# Changing a minibinder against a CcdB family protein

The target is a CcdB family protein from Sphingomonas sp.

Target sequence: MAQFDAVKLRSGEFVVVLQSDLVDYLPTRLVAPLVPIDEAPSKVDRLNPIVTIDGRQYLIAVHLAATVPARQIGPTEMMLRDYDFMIKAALDILISGF

Starting binder sequence: MDPELNKIISEFVEELRKRGVESAEIRRMGKELYRAFLRFEEKGIDEEKLREIKRESERFKKGEISAEEFLRAVKRIVDS

Computed backbone of the complex, before any changes:
């Protein structure tokens, strides 16, 4: 499991890992939900990158980021590193406001 | 970012992935597109320019223009 991997939690929830690999020794992981675009709220714009996984579009709900125990992380479904610039920019908005 | 602009970037990245473009190159071009769209937002999104960008995005997805040609078109439209 690596930063920006799309994974399923043991609960079945689909999430992207935000946790930096530099701190992967921690017992927790910061994650954000992956919400199918057709199920997403109509108005969440600057915080929510859109990514494509296996031909389906998802919104990354960074405003719903949460921590989970590391052992809740299941296998990687897809690596979203190619979208890292969007995900980081959204986090910068959330944390730094610019 | 404006949801329509986010969608264009997402589709751009996905198309490059499907074409087998290397990750570093996808991220480089994606950053360029993202930065151009930030300038677009700062200037106020002109609806006619957005329609032009959408047309160029469709041409790119159809293979009528290259990724570099698409990026150049976007920069021209945004900065015009």
């Amino acid at each position: 499991m690596a930063q920006f991997d799309a994974v399923k939690l043991r609960s079945g929830e689909f999430v992207v890992v935000l946790q930096s690999d530099l701190v992967d020794y921690l017992p927790t992981r910061l994650v954000a939900p992956l919400v199918p675009i057709d199920e997403a709220p109509s108005k969440v714009d600057r915080l929510n990158p859109i990514v494509t996984i296996d031909g389906r579009q998802y919104l990354i709900a960074v405003h719903l980021a949460a921590t989970v125990p590391a052992r809740q992380i299941g296998p990687t479904e897809m690596m979203l590193r190619d979208y890292d610039f969007m995900i980081k920019a959204a986090l910068d908005i959330l944390i730094s406001g610019f | 970012m404006d949801p329509e602009l986010n969608k264009i970037i997402s589709e751009f990245v996905e198309e490059l992935r499907k074409r087998g473009v290397e990750s570093a190159e996808i991220r480089r071009m994606g950053k360029e597109l993202y930065r151009a769209f930030l300038r677009f937002e700062e200037k106020g999104i002109d609806e006619e320019k957005l329609r032009e960008i959408k047309r160029e995005s469709e041409r790119f997805k159809k293979g009528e223009i290259s990724a570099e040609e698409f990026l150049r078109a976007v920069k021209r439209i945004v900065d015009s």

Every structure and effect described here comes from a computer prediction of the interface, not from measurement.

## Candidate 1: N6S and R27M

In the starting binder, our first baseline, N6 in helix 1 hydrogen-bonds to the target's N48 backbone and touches its I50. Binder R27 in helix 2 lies against target D82 and the similarly charged R81. Should N6S and R27M go into the affinity-maturation round?

Prediction: No; they seem to undermine binding severely.

No reliable bound arrangement emerges. Serine may be too short to reach the target backbone, but either change could be responsible.

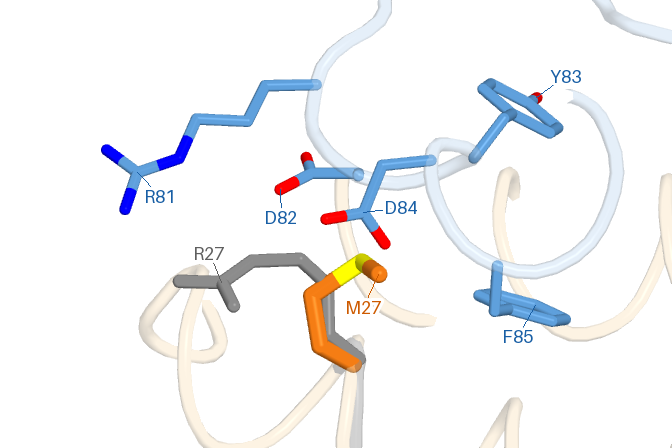
R27M laid onto the earlier pose near target R81, D82 and D84, with the old side chain gray, the new one orange and target residues blue. Throughout, dashed lines are the polar contacts of just the one model drawn; the discussion ignores those that don't recur across predictions.

## Candidate 2: E11H and K31V

Binder E11 in helix 1 grazes target Q57, while K31 in helix 2 rests on target F85. Were the binder to carry E11H and K31V, how would it fare?

Prediction: Likely far worse than the baseline.

H11 hydrogen-bonds to target Q57, V31 still meets target F85, and binder N6 gains a hydrogen bond to the target's I50 backbone. These contacts do not explain the drop.

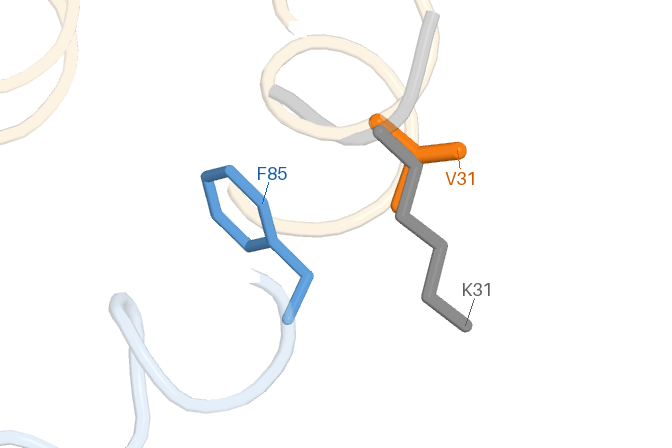
K31V beside target F85.

## Candidate 3: P3E and N6Q

In helix 1, binder P3 only brushes target I50, and N6 contacts target N48 and I50. How is binding affected by P3E and N6Q?

Prediction: Positively, and this becomes the baseline.

E3 meets target V44. Q6 hydrogen-bonds to the target backbone at D45 and I50 and nestles against I50 and M86. Glutamine's extra reach plausibly lets its amide bridge two backbone sites, although the two changes share the credit.

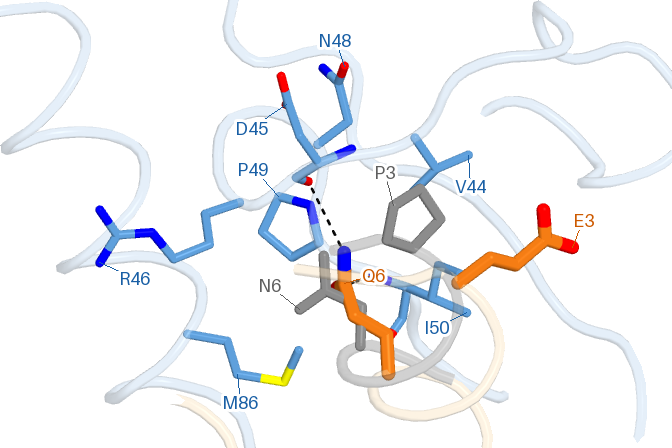
N6Q and P3E with target V44, D45, N48, I50 and M86.

## Candidate 4: M1I and R27K

The binder's terminal M1 leans on target R46. Its R27 touches target R81 and D82 and now forms a salt bridge with D84. Do M1I and R27K improve or worsen binding?

Prediction: They worsen it.

I1 still meets target R46, and K27 keeps the salt bridge but leaves target R81. Binder R17 loses its salt bridge to target D82. Conserving the charge may not conserve the surrounding network, though M1I could also contribute.

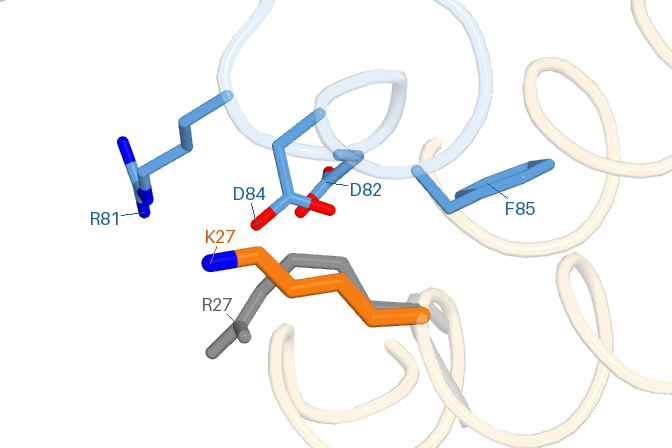
R27K with target R81, D82, D84 and F85.

## Candidate 5: K31Q

Binder K31 lies against target F85. Would the binder bind better or worse after K31Q?

Prediction: Neither; it should be similar, and the baseline keeps K31.

Q31 retains the contact. The aromatic ring probably meets the methylene groups that both side chains offer, so the positive charge seems dispensable.

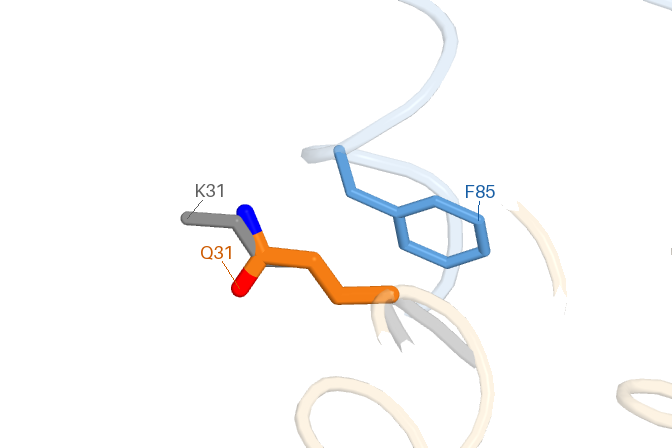
K31Q beside target F85.

## Candidate 6: K7I

In helix 1, binder K7 touches target Q57. Does the K7I variant still hold onto the target as well as before?

Prediction: Yes, and even better, so K7I joins the baseline.

I7 settles against target I37 and I50, and binder E3 also reaches target I37. A branched hydrocarbon probably covers these two nonpolar side chains better than a flexible, charged lysine can.

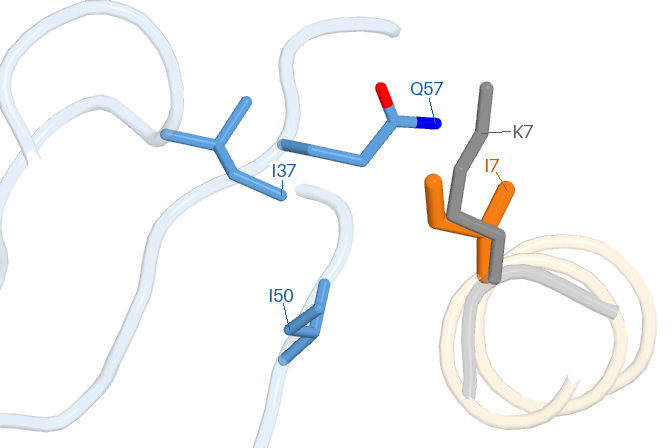
K7I with target I37, I50 and Q57.

## Candidate 7: S10E, V13A and L38M

In helix 1, binder S10 touches target I50 and V51 and hydrogen-bonds to T52, while V13 meets target D82, Y83 and F85. L38 in helix 2 contacts target R46. Should S10E, V13A and L38M go forward into affinity maturation?

Prediction: No; they seem to weaken binding greatly.

The binder cannot be placed with confidence. Glutamate may crowd the serine's site, and alanine offers the target's rings less surface, but the effects cannot be separated.

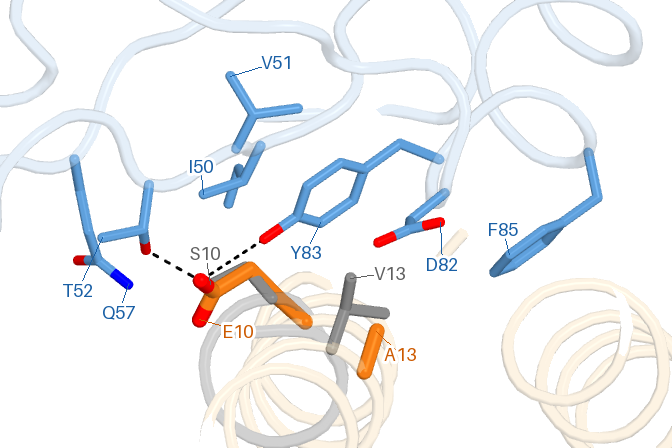
S10E and V13A with target I50, V51, T52, D82, Y83 and F85.

## Candidate 8: E11N and I26R

Binder E11 skims target T52 and Q57, and I26 in helix 2 rests on target D82. With E11N and I26R, how would the binder compare with the baseline?

Prediction: Likely much worse.

N11 hydrogen-bonds to target Q57, and R26 forms a salt bridge with target D82. However, binder I7 loses target I50, and binder I9 and V13 lose target F85. The new polar contacts apparently cannot repay the lost hydrophobic packing.

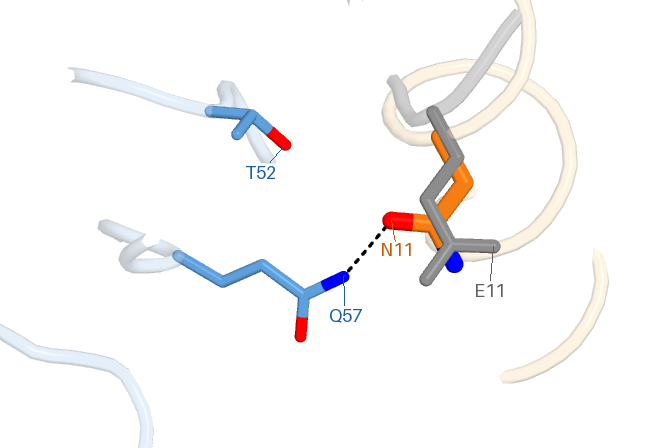
E11N with target T52 and Q57.

## Candidate 9: M1I, E14K and R27W

Binder M1 touches target R46, E14 in helix 1 touches target T52, and R27 meets target D82 and pairs with D84. What do M1I, E14K and R27W do to binding?

Prediction: They affect it very negatively.

The binder shifts. I1 makes a backbone hydrogen bond with target R46, K14 has no lasting partner, and W27 lies against target F85, K88, A89 and D92. Binder Q6 loses its bond to target D45, and I7 leaves target I50. The new position probably sacrifices too much of helix 1's grip.

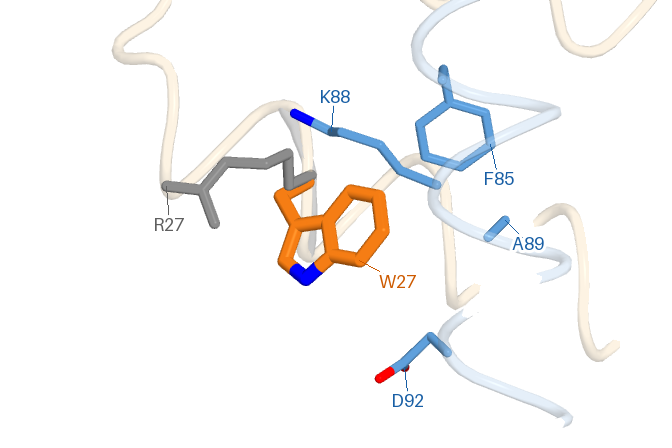
R27W with target F85, K88, A89 and D92, the old binder laid onto the new pose.

## Candidate 10: E11H, I26M and G30R

Binder E11 lightly contacts target T52 and Q57. In helix 2, I26 meets target D82 and G30 grazes target F85. Can you tell whether E11H, I26M and G30R improve or worsen binding?

Prediction: They worsen it sharply.

No dependable complex emerges. Glycine may leave room for the target's ring that arginine would fill. E11H also appears in candidate 2, however, so it remains a suspect.

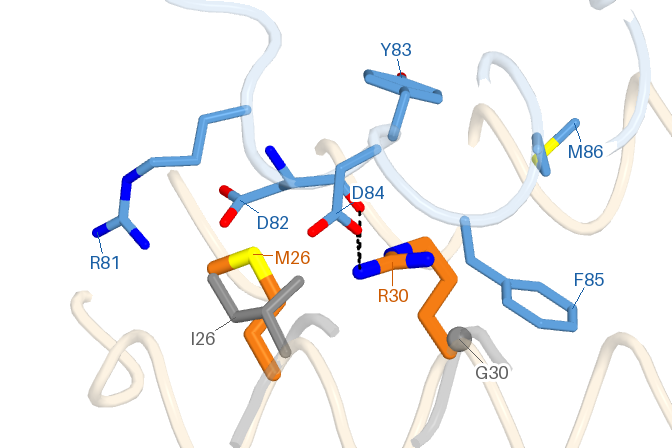
G30R and I26M with target R81 through M86.

## Candidate 11: S10L

Binder S10 sits against target I50 and V51, hydrogen-bonds to T52 and uses its backbone to bond with target Y83. Would binding be better or worse after S10L?

Prediction: Far worse, apparently.

This change alone leaves the binder without a convincing placement. Leucine adds bulk and removes the hydroxyl, which suggests a tight site suited to a small hydrogen-bonding residue. That also fits the result with S10E.

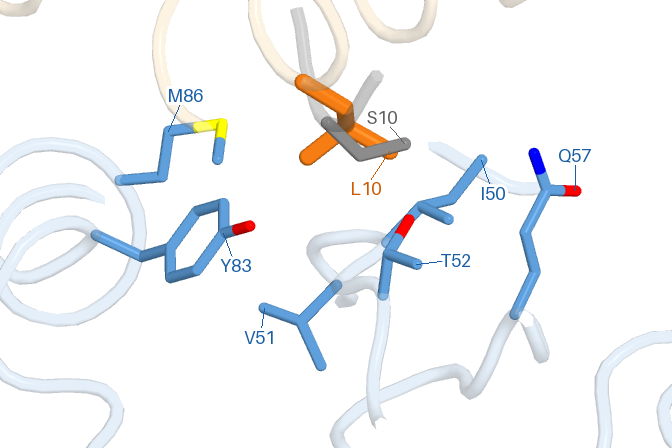
S10L with target I50, V51, T52 and Y83.

## Candidate 12: M1S and Y34K

Binder M1 contacts target R46, and Y34 in helix 2 covers target F85, M86 and A89. Does the variant with M1S and Y34K hold on as well as the baseline?

Prediction: No, it holds on much less well.

S1 makes no persistent contact, and K34 keeps only target F85. Lysine probably cannot replace a broad ring on this nonpolar patch, though losing the methionine may matter too.

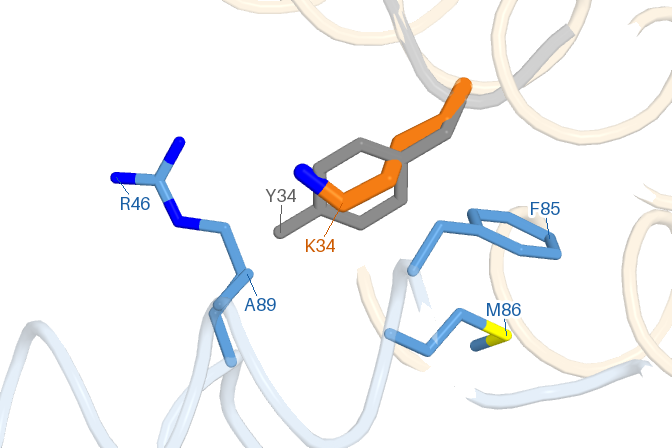
Y34K with target R46, F85, M86 and A89.

## Candidate 13: Q6H, V13R and G30D

Binder Q6 bridges the target's D45 and I50 backbones, V13 meets target D82, Y83 and F85, and G30 brushes that same F85. Do Q6H, V13R and G30D belong in the affinity-maturation round?

Prediction: No; they seem to damage binding badly.

The bound arrangement is uncertain. Histidine may not reproduce glutamine's bridge, and the other changes put charges beside a hydrophobic ring. Any of them could contribute.

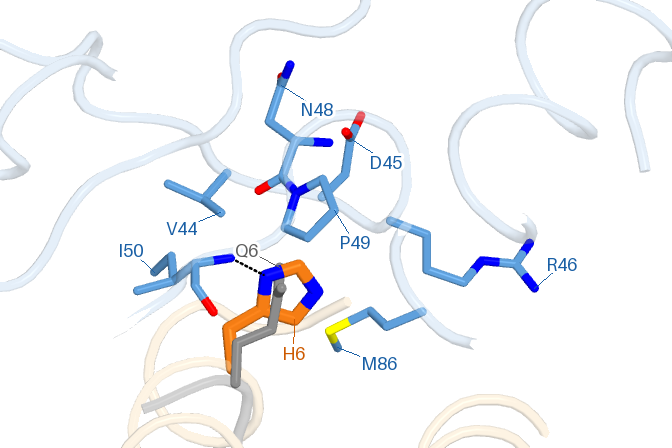
Q6H with target D45, I50 and M86.

## Candidate 14: Q6F and V13E

Besides its hydrogen bonds, binder Q6 touches target I50 and M86. Binder V13 adjoins target D82, Y83 and F85. How would a binder carrying Q6F and V13E fare?

Prediction: Likely far worse than the baseline.

There is no trustworthy pose to inspect. Phenylalanine lacks the amide's hydrogen-bonding groups, and glutamate may be repelled by target D82. Either could account for the loss.

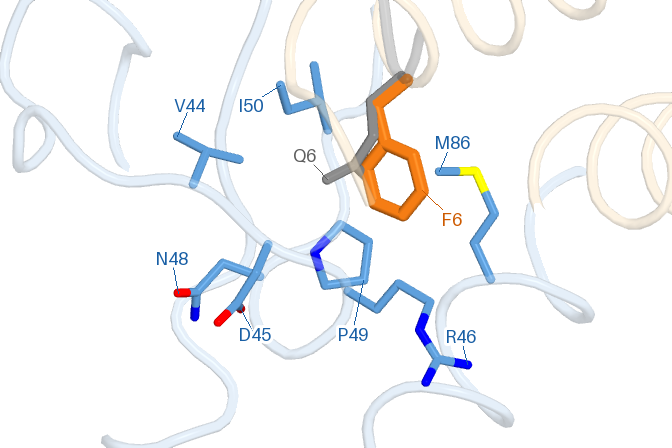
Q6F laid onto the earlier pose, with target D45, I50 and M86.

## Candidate 15: D46L

D46 sits in a binder loop with no regular target contact. How is binding affected by D46L?

Prediction: It isn't, really, and the baseline keeps D46.

L46 finds no partner either, so its different chemistry probably has little bearing on the interface.

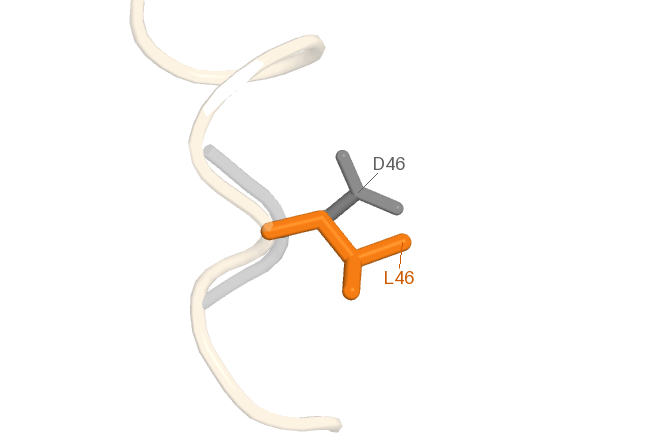
D46L, with no target residue close enough to draw.

## Candidate 16: M1I and L38I

Binder M1 and L38 both lean on target R46. Do M1I and L38I improve or worsen binding?

Prediction: They worsen it.

I1 only grazes the arginine, and I38 has no stable contact. Isoleucine branches close to the backbone and may present its nonpolar surface in the wrong place. Neither change is tested alone.

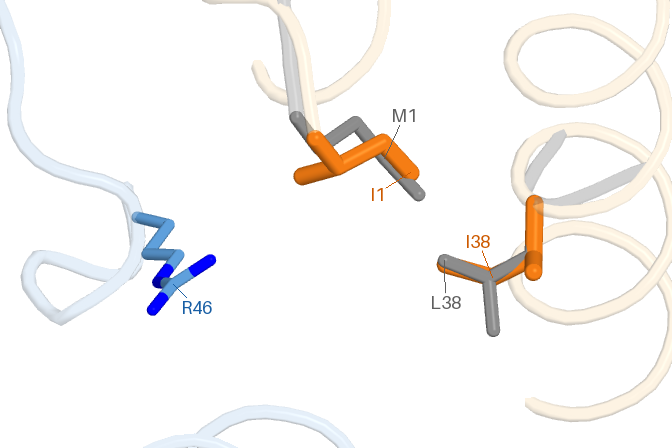
M1I and L38I with target R46.

## Candidate 17: D2G, E15N and K31Q

Binder D2, in the opening loop, and E15, in helix 1, have no consistent target partners. Binder K31 touches target F85. Would the binder bind better or worse after D2G, E15N and K31Q?

Prediction: Better, and all three enter the baseline.

G2 and N15 still lack partners, Q31 keeps target F85, and binder E3 gains contact with target I50. K31Q alone looks neutral on an earlier baseline, hinting at an indirect effect of the other changes, but the contacts offer no clear explanation.

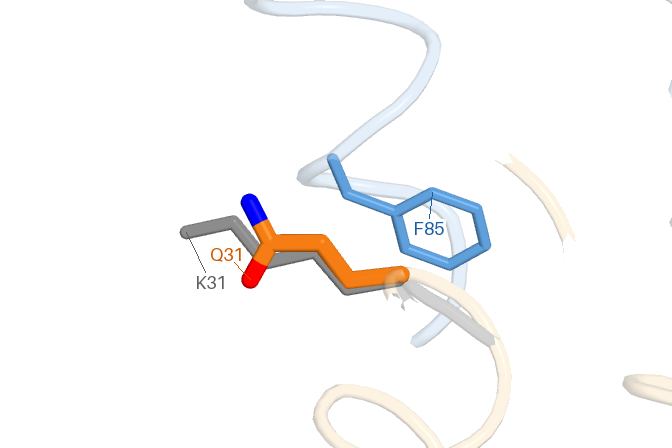
K31Q next to target F85.

## Candidate 18: E14N and G30W

Binder E14 touches target T52 and hydrogen-bonds to the target backbone at D54 and G55. Binder G30 just reaches target F85. With E14N and G30W, does the binder hold on as well as before?

Prediction: No, it holds on far less well.

No credible placement emerges. Asparagine may fall short of the target loop, or tryptophan may crowd target F85.

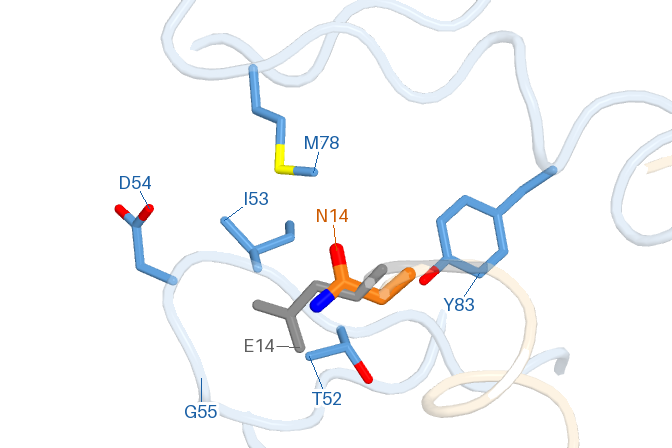
E14N with target T52, D54 and G55.

## The final design and what this target wants

Candidate 17 is the best design overall. It carries D2G, P3E, N6Q, K7I, E15N and K31Q, has a confidently modelled interface, and is predicted to bind far better than the start.

Final sequence: MGEELQIIISEFVENLRKRGVESAEIRRMGQELYRAFLRFEEKGIDEEKLREIKRESERFKKGEISAEEFLRAVKRIVDS

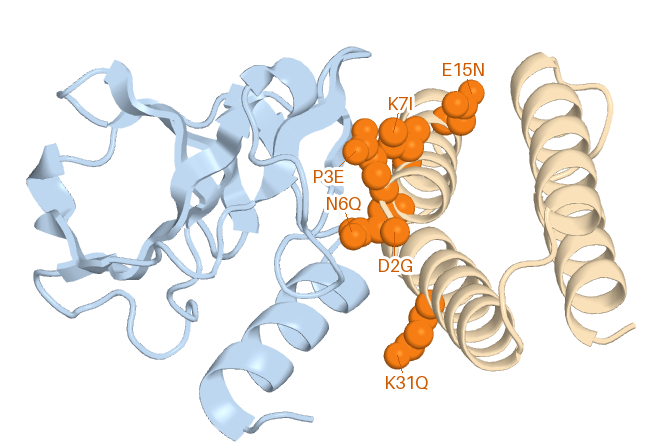
The whole final complex, with the target pale blue, the binder pale orange and side chains that differ from the start as orange spheres.

Along the binder's helix 1, the predictions favor glutamine at 6 to bridge the target's D45 and I50 backbones, isoleucine at 7 against target I37 and I50, and a small serine at 10 bonding to target T52. Positions 7 and 10 have the clearest evidence, from single changes. The best design also keeps nonpolar I9 and V13 against target F85, and E14 reaching the target backbone at D54 and G55.

Elsewhere on the binder, grouped changes tentatively favor isoleucine at 26, arginine at 27 to pair with target D84, glycine at 30, an aromatic ring at 34, and M1 and L38 against target R46. Position 31 accepts lysine or glutamine. The predictions argue against bulk at 10 or 30, charge at 13 or 34, and new polar contacts that come at the cost of packing against target I50 and F85.